# Tuning a minibinder against a tautomerase-like protein

The target is a 4-oxalocrotonate tautomerase-like domain-containing protein from Pseudomonadota, possibly just one domain of it.

Target sequence: MPMITLNLSRPLDPDTRRAVVRAVTDLTAEVLGKKRELTALAVGHVEHWSVGAEPAGEALTAFHLEVRVTAGTNTKPEKANYIAAVWQALDELVGPLHPASYIVVTDLPADSWGYAGETQEVRHVRSRMVV

The site is mostly helical, mixing alanines and leucines with arginines and acidic side chains. A 65-residue minibinder meets it with two helices.

Starting binder: MRTFPSARALMLYLAERSESAAEFRRFVRRAAAFRRNHPEDADRPGFSPSKILTPEEVRRLLPGD

A model of the two together, with the target as the first chain:
């Protein structure tokens, strides 16, 4: 159900990538209450990174993580805890981190996104009609 | 006792073997505290897991040879 994009200023070796993928997926399940098996995570490397119009991300790992969720399914405390927990995990796994890295929790209207060709709204209505 | 090339190397090992995100978060907090207090030692080869883990956790997560 959630869709996560993680871009970093440097490439990750396979072992580090696997650890990052597990940590982020588990935190998304345990802190945001999302189903692990439906959590999608795309990890990318962005070669050109700037902060304040200056090159960044060489000495410190810069990153941008966005988790997309359906609006109304997570509280402010859950989002704050997720942002803090993911930061701490990434700092230990790929740090030191650039302080101008962002973790974004994006609330989307249920009729504006979906997976497998259906909106989250249609899936919600269907789940309430099934025993 | 098994040692690691760095605190980060231990954390990569633990990320795959922790029983839950909550357990891994505890290891993360301990590793962060250790790095804050002993920055030179966190990257020194021969890093001892006992700096992060209790003896019971060492026995469970690092079953030895």
């Amino acid at each position: 159900m959630p869709m996560i994009t993680l871009n970093l200023s440097r490439p990750l070796d396979p072992d580090t990538r696997r650890a990052v993928v597990r940590a982020v997926t588990d935190l998304t399940a345990e802190v945001l209450g999302k189903k692990r098996e439906l959590t999608a995570l795309a990890v990318g490397h962005v070669e050109h990174w700037s902060v304040g119009a200056e090159p960044a991300g060489e000495a410190l790992t810069a990153f941008h993580l966005e988790v997309r969720v359906t609006a109304g399914t997570n509280t402010k405390p859950e989002k704050a805890n997720y942002i803090a927990a993911v930061w701490q995990a990434l700092d230990e796994l790929v740090g030191p981190l650039h302080p101008a890295s962002y973790i974004v929790v994006t609330d989307l209207p249920a009729d504006s996104w979906g997976y497998a060709g259906e909106t989250q709204e249609v899936r919600h209505v269907r789940s309430r009609m099934v025993v | 006792m098994r040692t690691f090339p760095s605190a980060r190397a231990l954390m990569l090992y633990l990320a795959e073997r922790s029983e839950s995100a909550a357990e891994f978060r505890r290891f993360v907090r301990r590793a962060a505290a250790f790095r804050r207090n002993h920055p030179e030692d966190a990257d020194r080869p021969g890093f001892s897991p006992s700096k992060i883990l209790t003896p019971e956790e060492v026995r469970r997560l690092l079953p030895g040879d």

Every structure and outcome here is a computer prediction, with nothing measured in a lab. Each round mutates the parent sequence, meaning the best design so far, and is judged against it. Residues belong to the binder unless described as the target's.

## Round 1: Glu16Phe and Val28Tyr

Glu16, in the first helix, forms a salt bridge with target Arg18. Val28, in the second, rests against target Gln88, Ala89 and Glu92. Could two aromatic replacements cost the binder some of its grip?

Result: Yes, the predicted grip loosens greatly, and the parent stays. No reliable binding arrangement emerges. Tyrosine may crowd the space valine fills, though either mutation could be responsible.

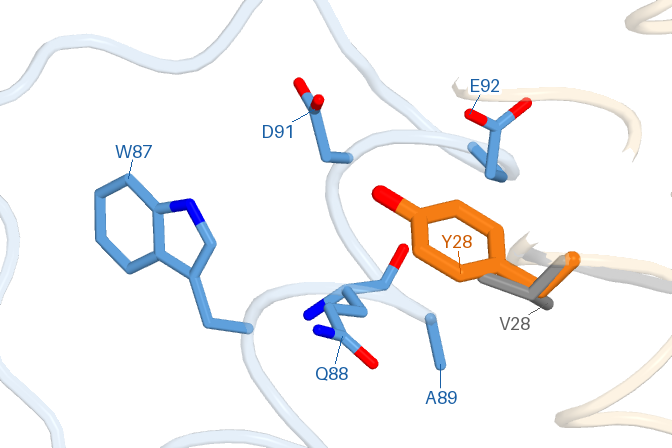
Val28Tyr laid onto the parent's pose near target Gln88, Ala89 and Glu92, with the old side chain gray, the new one orange and target residues blue. Each close-up shows one of several predicted models, with close polar atoms joined by dashes; only those that persist from model to model count as bonds in the text.

## Round 2: Ala21Lys and Ala32Lys

Both alanines lie in the second helix. Ala21 nestles against target Asp26, Leu27 and Glu30, while Ala32 makes a backbone hydrogen bond with target Glu92. How is binding affected by two lysines?

Result: Very negatively, in the prediction, so neither is kept. The binder cannot be placed with confidence. Lysine complements acidic neighbors in charge, but may be too long for position 21.

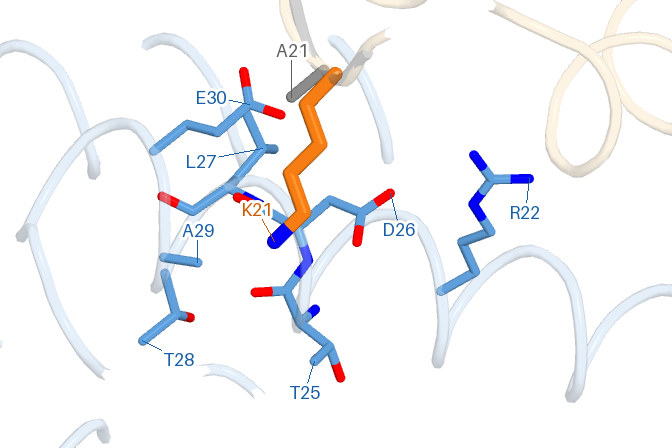
Ala21Lys overlaid on the parent's pose beside target Asp26, Leu27 and Glu30.

## Round 3: Leu12Met and Ala15Glu

In the first helix, Leu12 touches target Thr16. Ala15 sits against target Ala19, its backbone hydrogen-bonding to target Arg22. Would these mutations hurt how the binder sticks?

Result: Yes, they are predicted to hurt badly, and both are dropped. No dependable complex forms. Burying a charge against the target's alanine is a plausible cost, although methionine may contribute.

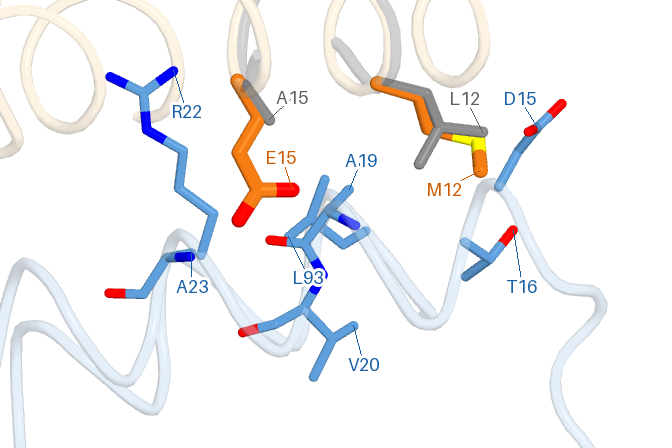
Leu12Met and Ala15Glu on the parent's pose, near target Thr16, Ala19 and Arg22.

## Round 4: Ala15Trp and Arg29Asn

Ala15 faces target Ala19, whereas Arg29, in the second helix, only grazes target Gln88. How would you summarize this variant's consequence for binding?

Result: Greatly reduced predicted binding, so the parent stands. The binder's placement becomes uncertain, perhaps because tryptophan's double ring cannot fit where a methyl group sits.

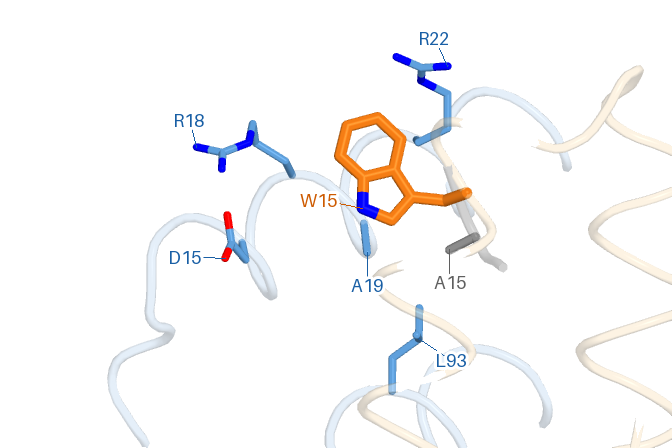
Ala15Trp with target Arg18, Ala19 and Arg22.

## Round 5: Arg29Asn and Ala31Met

These second-helix positions are peripheral: Arg29 brushes target Gln88, and Ala31 scarcely reaches target Glu92. How would the pair change engagement with the target?

Result: Predicted engagement is about unchanged, and the parent is retained. Asn29 remains marginal. Met31 and Met11 now lean on target Glu92, and Arg8 on target Leu93, without evident benefit. Tolerance of Asn29 here points toward Trp15 as the problem in round 4.

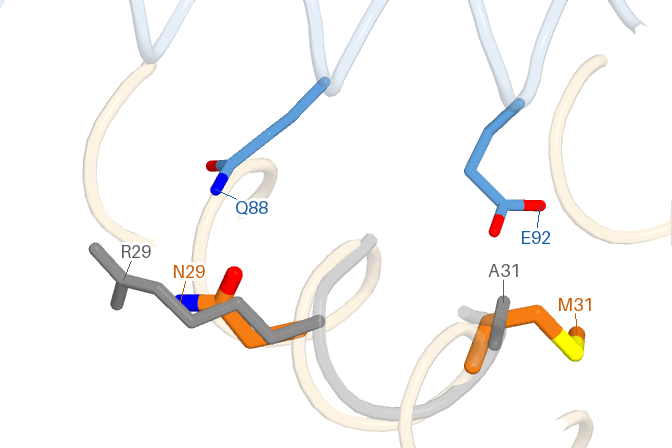
Ala31Met and Arg29Asn beside target Gln88 and Glu92.

## Round 6: Arg8Val and Phe24Tyr

Arg8, in the first helix, hydrogen-bonds to the backbone of target Glu92 and Gly95. Phe24, in the second, contacts target Ala23 and Leu93. Would you agree that this variant binds better than the parent sequence?

Result: Disagree; it is predicted to bind far worse and is set aside. There is no trustworthy pose to inspect. Valine cannot supply arginine's side-chain hydrogen bonds, and tyrosine brings a hydroxyl to a nonpolar patch, so either could matter.

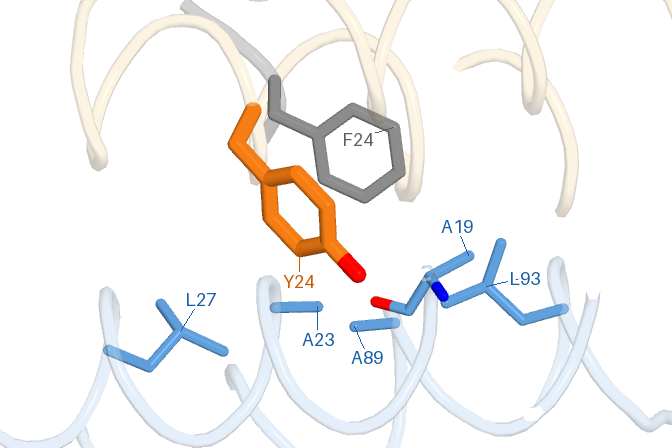
Phe24Tyr placed on the parent's pose among target Ala23, Leu27 and Leu93.

## Round 7: Ala7Leu and Ala32Arg

Ala7, in the first helix, has no consistent target contact. Ala32 meets target Glu92 through a backbone hydrogen bond. Could enlarging both loosen the binder's grip?

Result: No, the modelled grip tightens, and this becomes the parent sequence. Arg32 lies along target Gln88, Asp91 and Glu92, forming salt bridges with both acids. Leu7 just skims target Glu92, while Val28 loses its packing there. Charge pairing may explain the gain, but leucine, which favors helices, could also contribute.

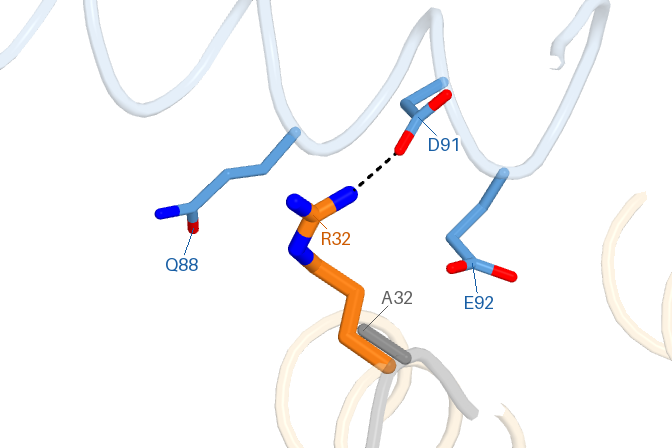
Ala32Arg with target Gln88, Asp91 and Glu92.

## Round 8: Ala21Arg and Ala31Asn

Ala21 adjoins target Asp26, Leu27 and Glu30, and in this parent Ala31 rests on target Glu92. How is binding affected by these polar replacements?

Result: Negatively, by a wide computed margin, so the parent remains. No clear docking is found. Arginine, like lysine, may overfill position 21, and asparagine may weaken the helix.

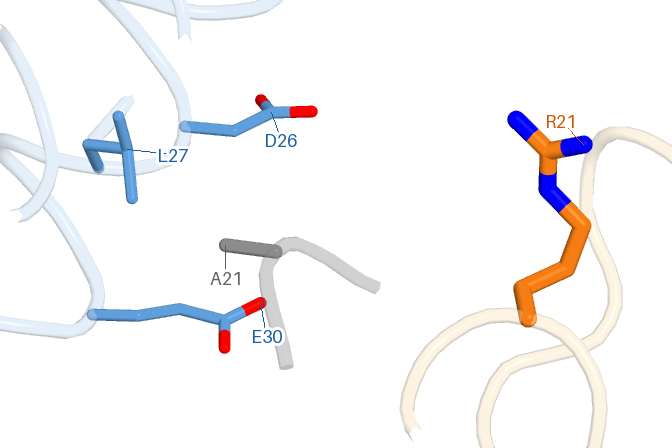
Ala21Arg superimposed on the parent's pose near target Asp26, Leu27 and Glu30.

## Round 9: Ala15Gln and Arg35Asn

Ala15 touches target Ala19, and Arg35, in the second helix, forms a salt bridge with target Glu92. Would two amide side chains hurt how the binder sticks?

Result: Yes, the expected harm is large, and neither is carried forward. The model offers no convincing complex. Position 15 may lack room even for a neutral extension, while asparagine cannot preserve the salt bridge.

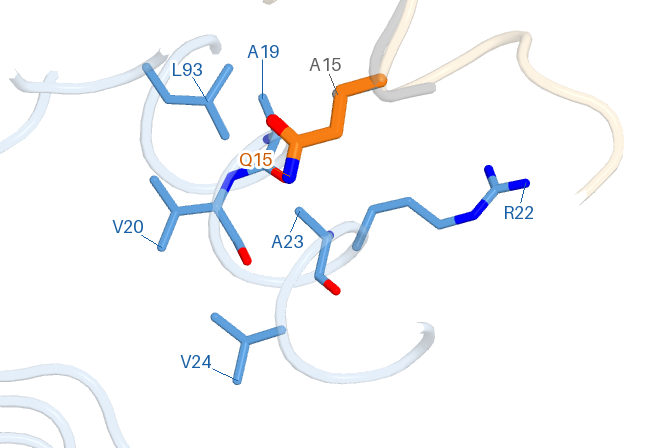
Ala15Gln laid onto the parent's pose beside target Ala19, Arg22 and Ala23.

## Round 10: Arg8Trp and Phe24Trp

Arg8 hydrogen-bonds to the backbone of target Glu92 and Gly95, while Phe24 lies against target Ala23. What, in brief, do two tryptophans mean for binding?

Result: Much weaker predicted binding, leaving the parent in place. The binder has no well-defined position. Tryptophan probably cannot reproduce arginine's hydrogen bonds, and may be too broad at position 24.

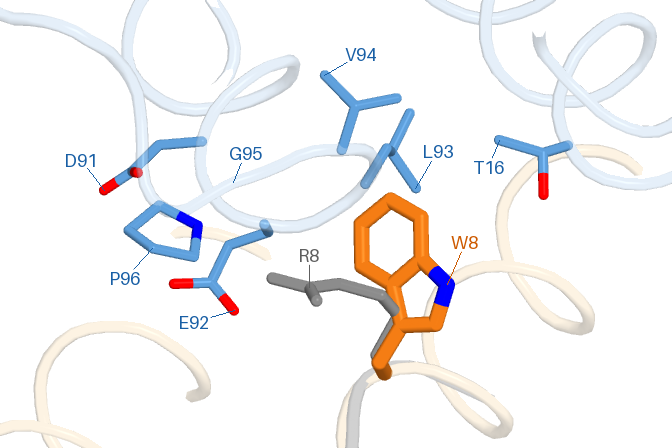
Arg8Trp on the parent's pose near target Glu92, Leu93 and Gly95.

## Round 11: Glu16Leu and Arg32Ala

Glu16 pairs with target Arg18 and makes a backbone hydrogen bond with target Arg22. Arg32 pairs with target Asp91 and Glu92. How would removing both charges change engagement?

Result: It strengthens predicted engagement, giving a new parent sequence with Leu7, Leu16 and the original Ala32. Leu16 settles against target Arg18 and Ala19 and keeps its backbone bond. Ala32 regains its backbone bond to target Glu92, which Met11 now touches too.

Leucine may suit the target's alanine and the hydrocarbon stem of its arginine, while exposed salt bridges often add little because water competes for the charges. The two mutations' shares remain unresolved.

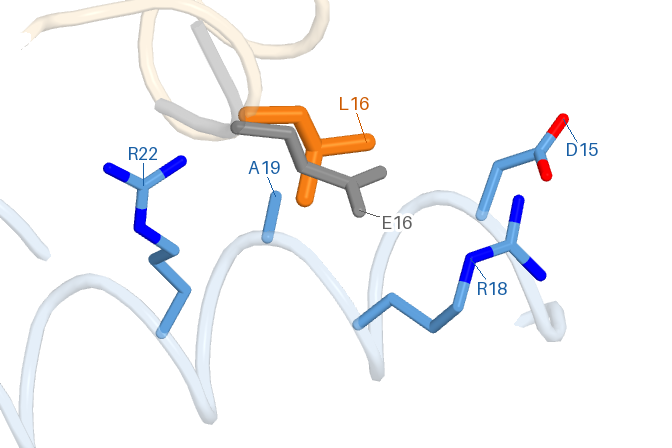
Glu16Leu with target Arg18, Ala19 and Arg22.

## Round 12: Phe24Val and Arg25Glu

Phe24 covers target Ala23 and Leu93, and its neighbor Arg25 lies against target Leu27 and Ala85. Suppose someone claims this variant outbinds the parent: agree or disagree?

Result: Disagree; computed binding is far worse, and the pair is discarded. No arrangement is credible. Valine may leave a hydrophobic gap, and glutamate brings negative charge toward an already acidic site.

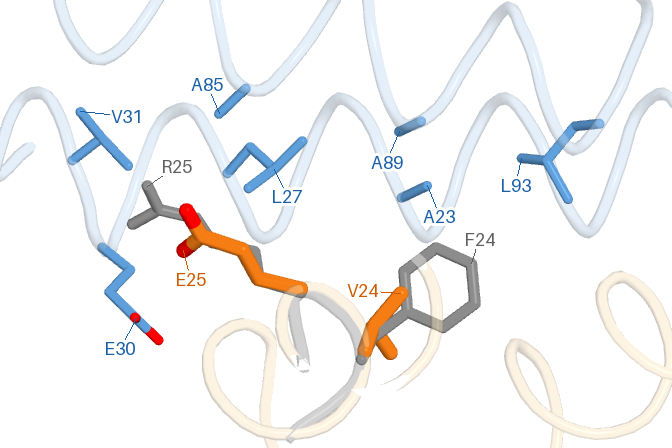
Arg25Glu and Phe24Val overlaid on the parent's pose near target Ala23, Leu27, Ala85 and Leu93.

## Round 13: Arg17Trp and Ala21Asn

Arg17 ends the first helix, in glancing contact with target Arg22. Ala21 tucks against target Asp26, Leu27 and Glu30. Could these mutations cost some grip?

Result: Yes, the predicted grip loosens sharply, so the parent holds. The binding geometry is unresolved. Asparagine's polarity and poor helix preference may be unsuitable here, but tryptophan cannot be cleared of blame.

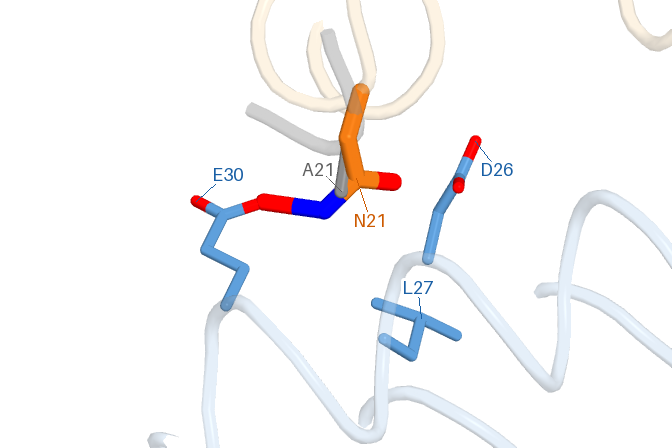
Ala21Asn beside target Asp26, Leu27 and Glu30.

## Round 14: Ala21Glu and Ala32Arg

Ala21 sits by target Asp26, Leu27 and Glu30, and Ala32's backbone bonds to target Glu92. Would charging both positions hurt how the binder sticks?

Result: Yes, it is predicted to hurt severely, and the parent is unchanged. No reliable pose appears. Since Arg32 is accommodated in round 7, repulsion between Glu21 and the target's acids is the likelier cause.

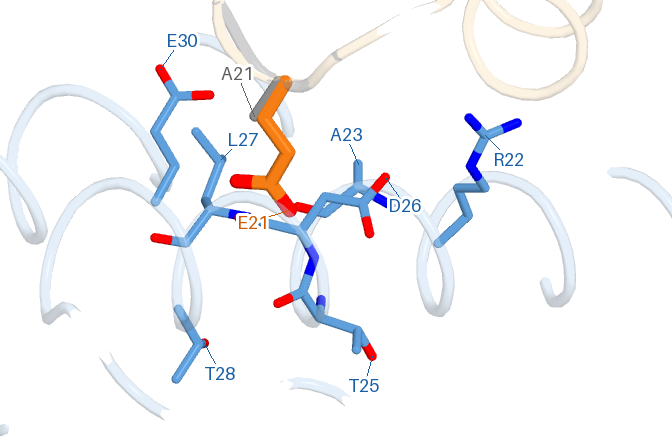
Ala21Glu placed on the parent's pose by target Asp26, Leu27 and Glu30.

## Round 15: Arg8Phe and Ala32Tyr

Arg8 touches target Leu93 and Gly95 and hydrogen-bonds to the target's backbone. Ala32 has its backbone bond with target Glu92. How would you sum up the effect of two aromatic rings?

Result: Steeply reduced binding in the model, so neither is adopted. The complex is too uncertain to read. Losing arginine's hydrogen bonds fits all the replacements at position 8, though tyrosine could also interfere.

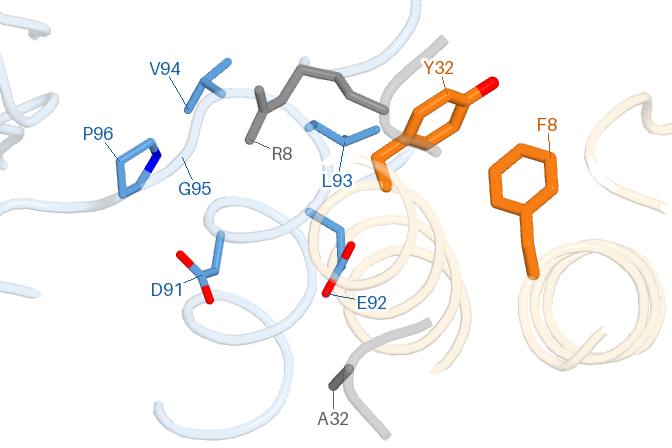
Arg8Phe and Ala32Tyr on the parent's pose near target Asp91, Glu92 and Gly95.

## Round 16: Leu12Ile and Ala21Val

Leu12 contacts target Thr16 and Leu93. Ala21 meets target Asp26, Leu27 and Glu30, with a backbone hydrogen bond to that glutamate. How would these branched replacements change engagement?

Result: They strengthen modelled engagement, and both are kept. Ile12 now touches target Asp15, Thr16 and Ala19, while Val21 retains alanine's neighbors. Ala15 regains its backbone bond to target Arg22, and Arg35 adds packing against target Glu92. Positions 21 and 22 lose their backbone bonds to target Glu30, and Phe24 loses its packing against target Ala23. A better nonpolar fit from either mutation may outweigh those losses.

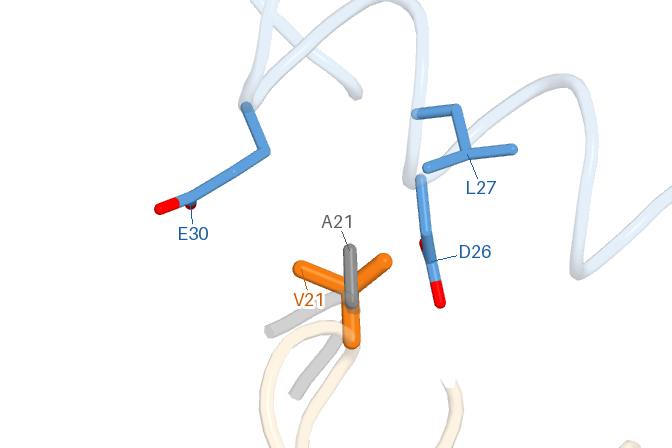
Ala21Val with target Asp26, Leu27 and Glu30.

## Ala7Leu, Leu12Ile, Glu16Leu and Ala21Val together

The round 16 variant ranks best overall. It has a confidently modelled interface and is predicted to bind far better than the start.

Final binder: MRTFPSLRALMIYLALRSESVAEFRRFVRRAAAFRRNHPEDADRPGFSPSKILTPEEVRRLLPGD

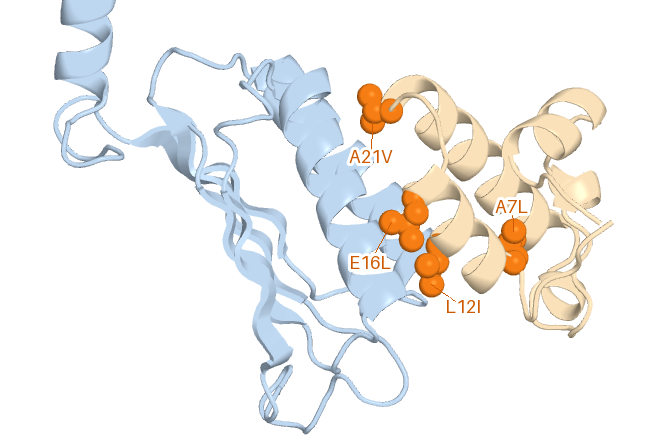
The whole final complex, with the target pale blue, the binder pale orange and side chains that differ from the start as orange spheres.

## What this target wants from a binder

Because mutations come in pairs, preferences at single positions are inferences. On the first helix, the predictions favor arginine at 8, hydrogen-bonding to the backbone of target Asp91, Glu92 and Gly95. They also favor a nonpolar cluster around target Ala19: isoleucine at 12, a small alanine at 15 and leucine at 16.

On the second helix, they favor compact valine or alanine at 21, despite the nearby acids, and phenylalanine at 24 against target Leu93. The best design also keeps Arg25 against target Leu27, Val28 against target Gln88 and Arg35 paired with target Glu92. Position 32 accepts alanine or arginine.

The predictions argue against enlarging Ala15, putting long or polar side chains at 21, or replacing Arg8 or Phe24. Overall, they favor close nonpolar fit and preserved arginine contacts over adding a charge wherever the target offers its opposite.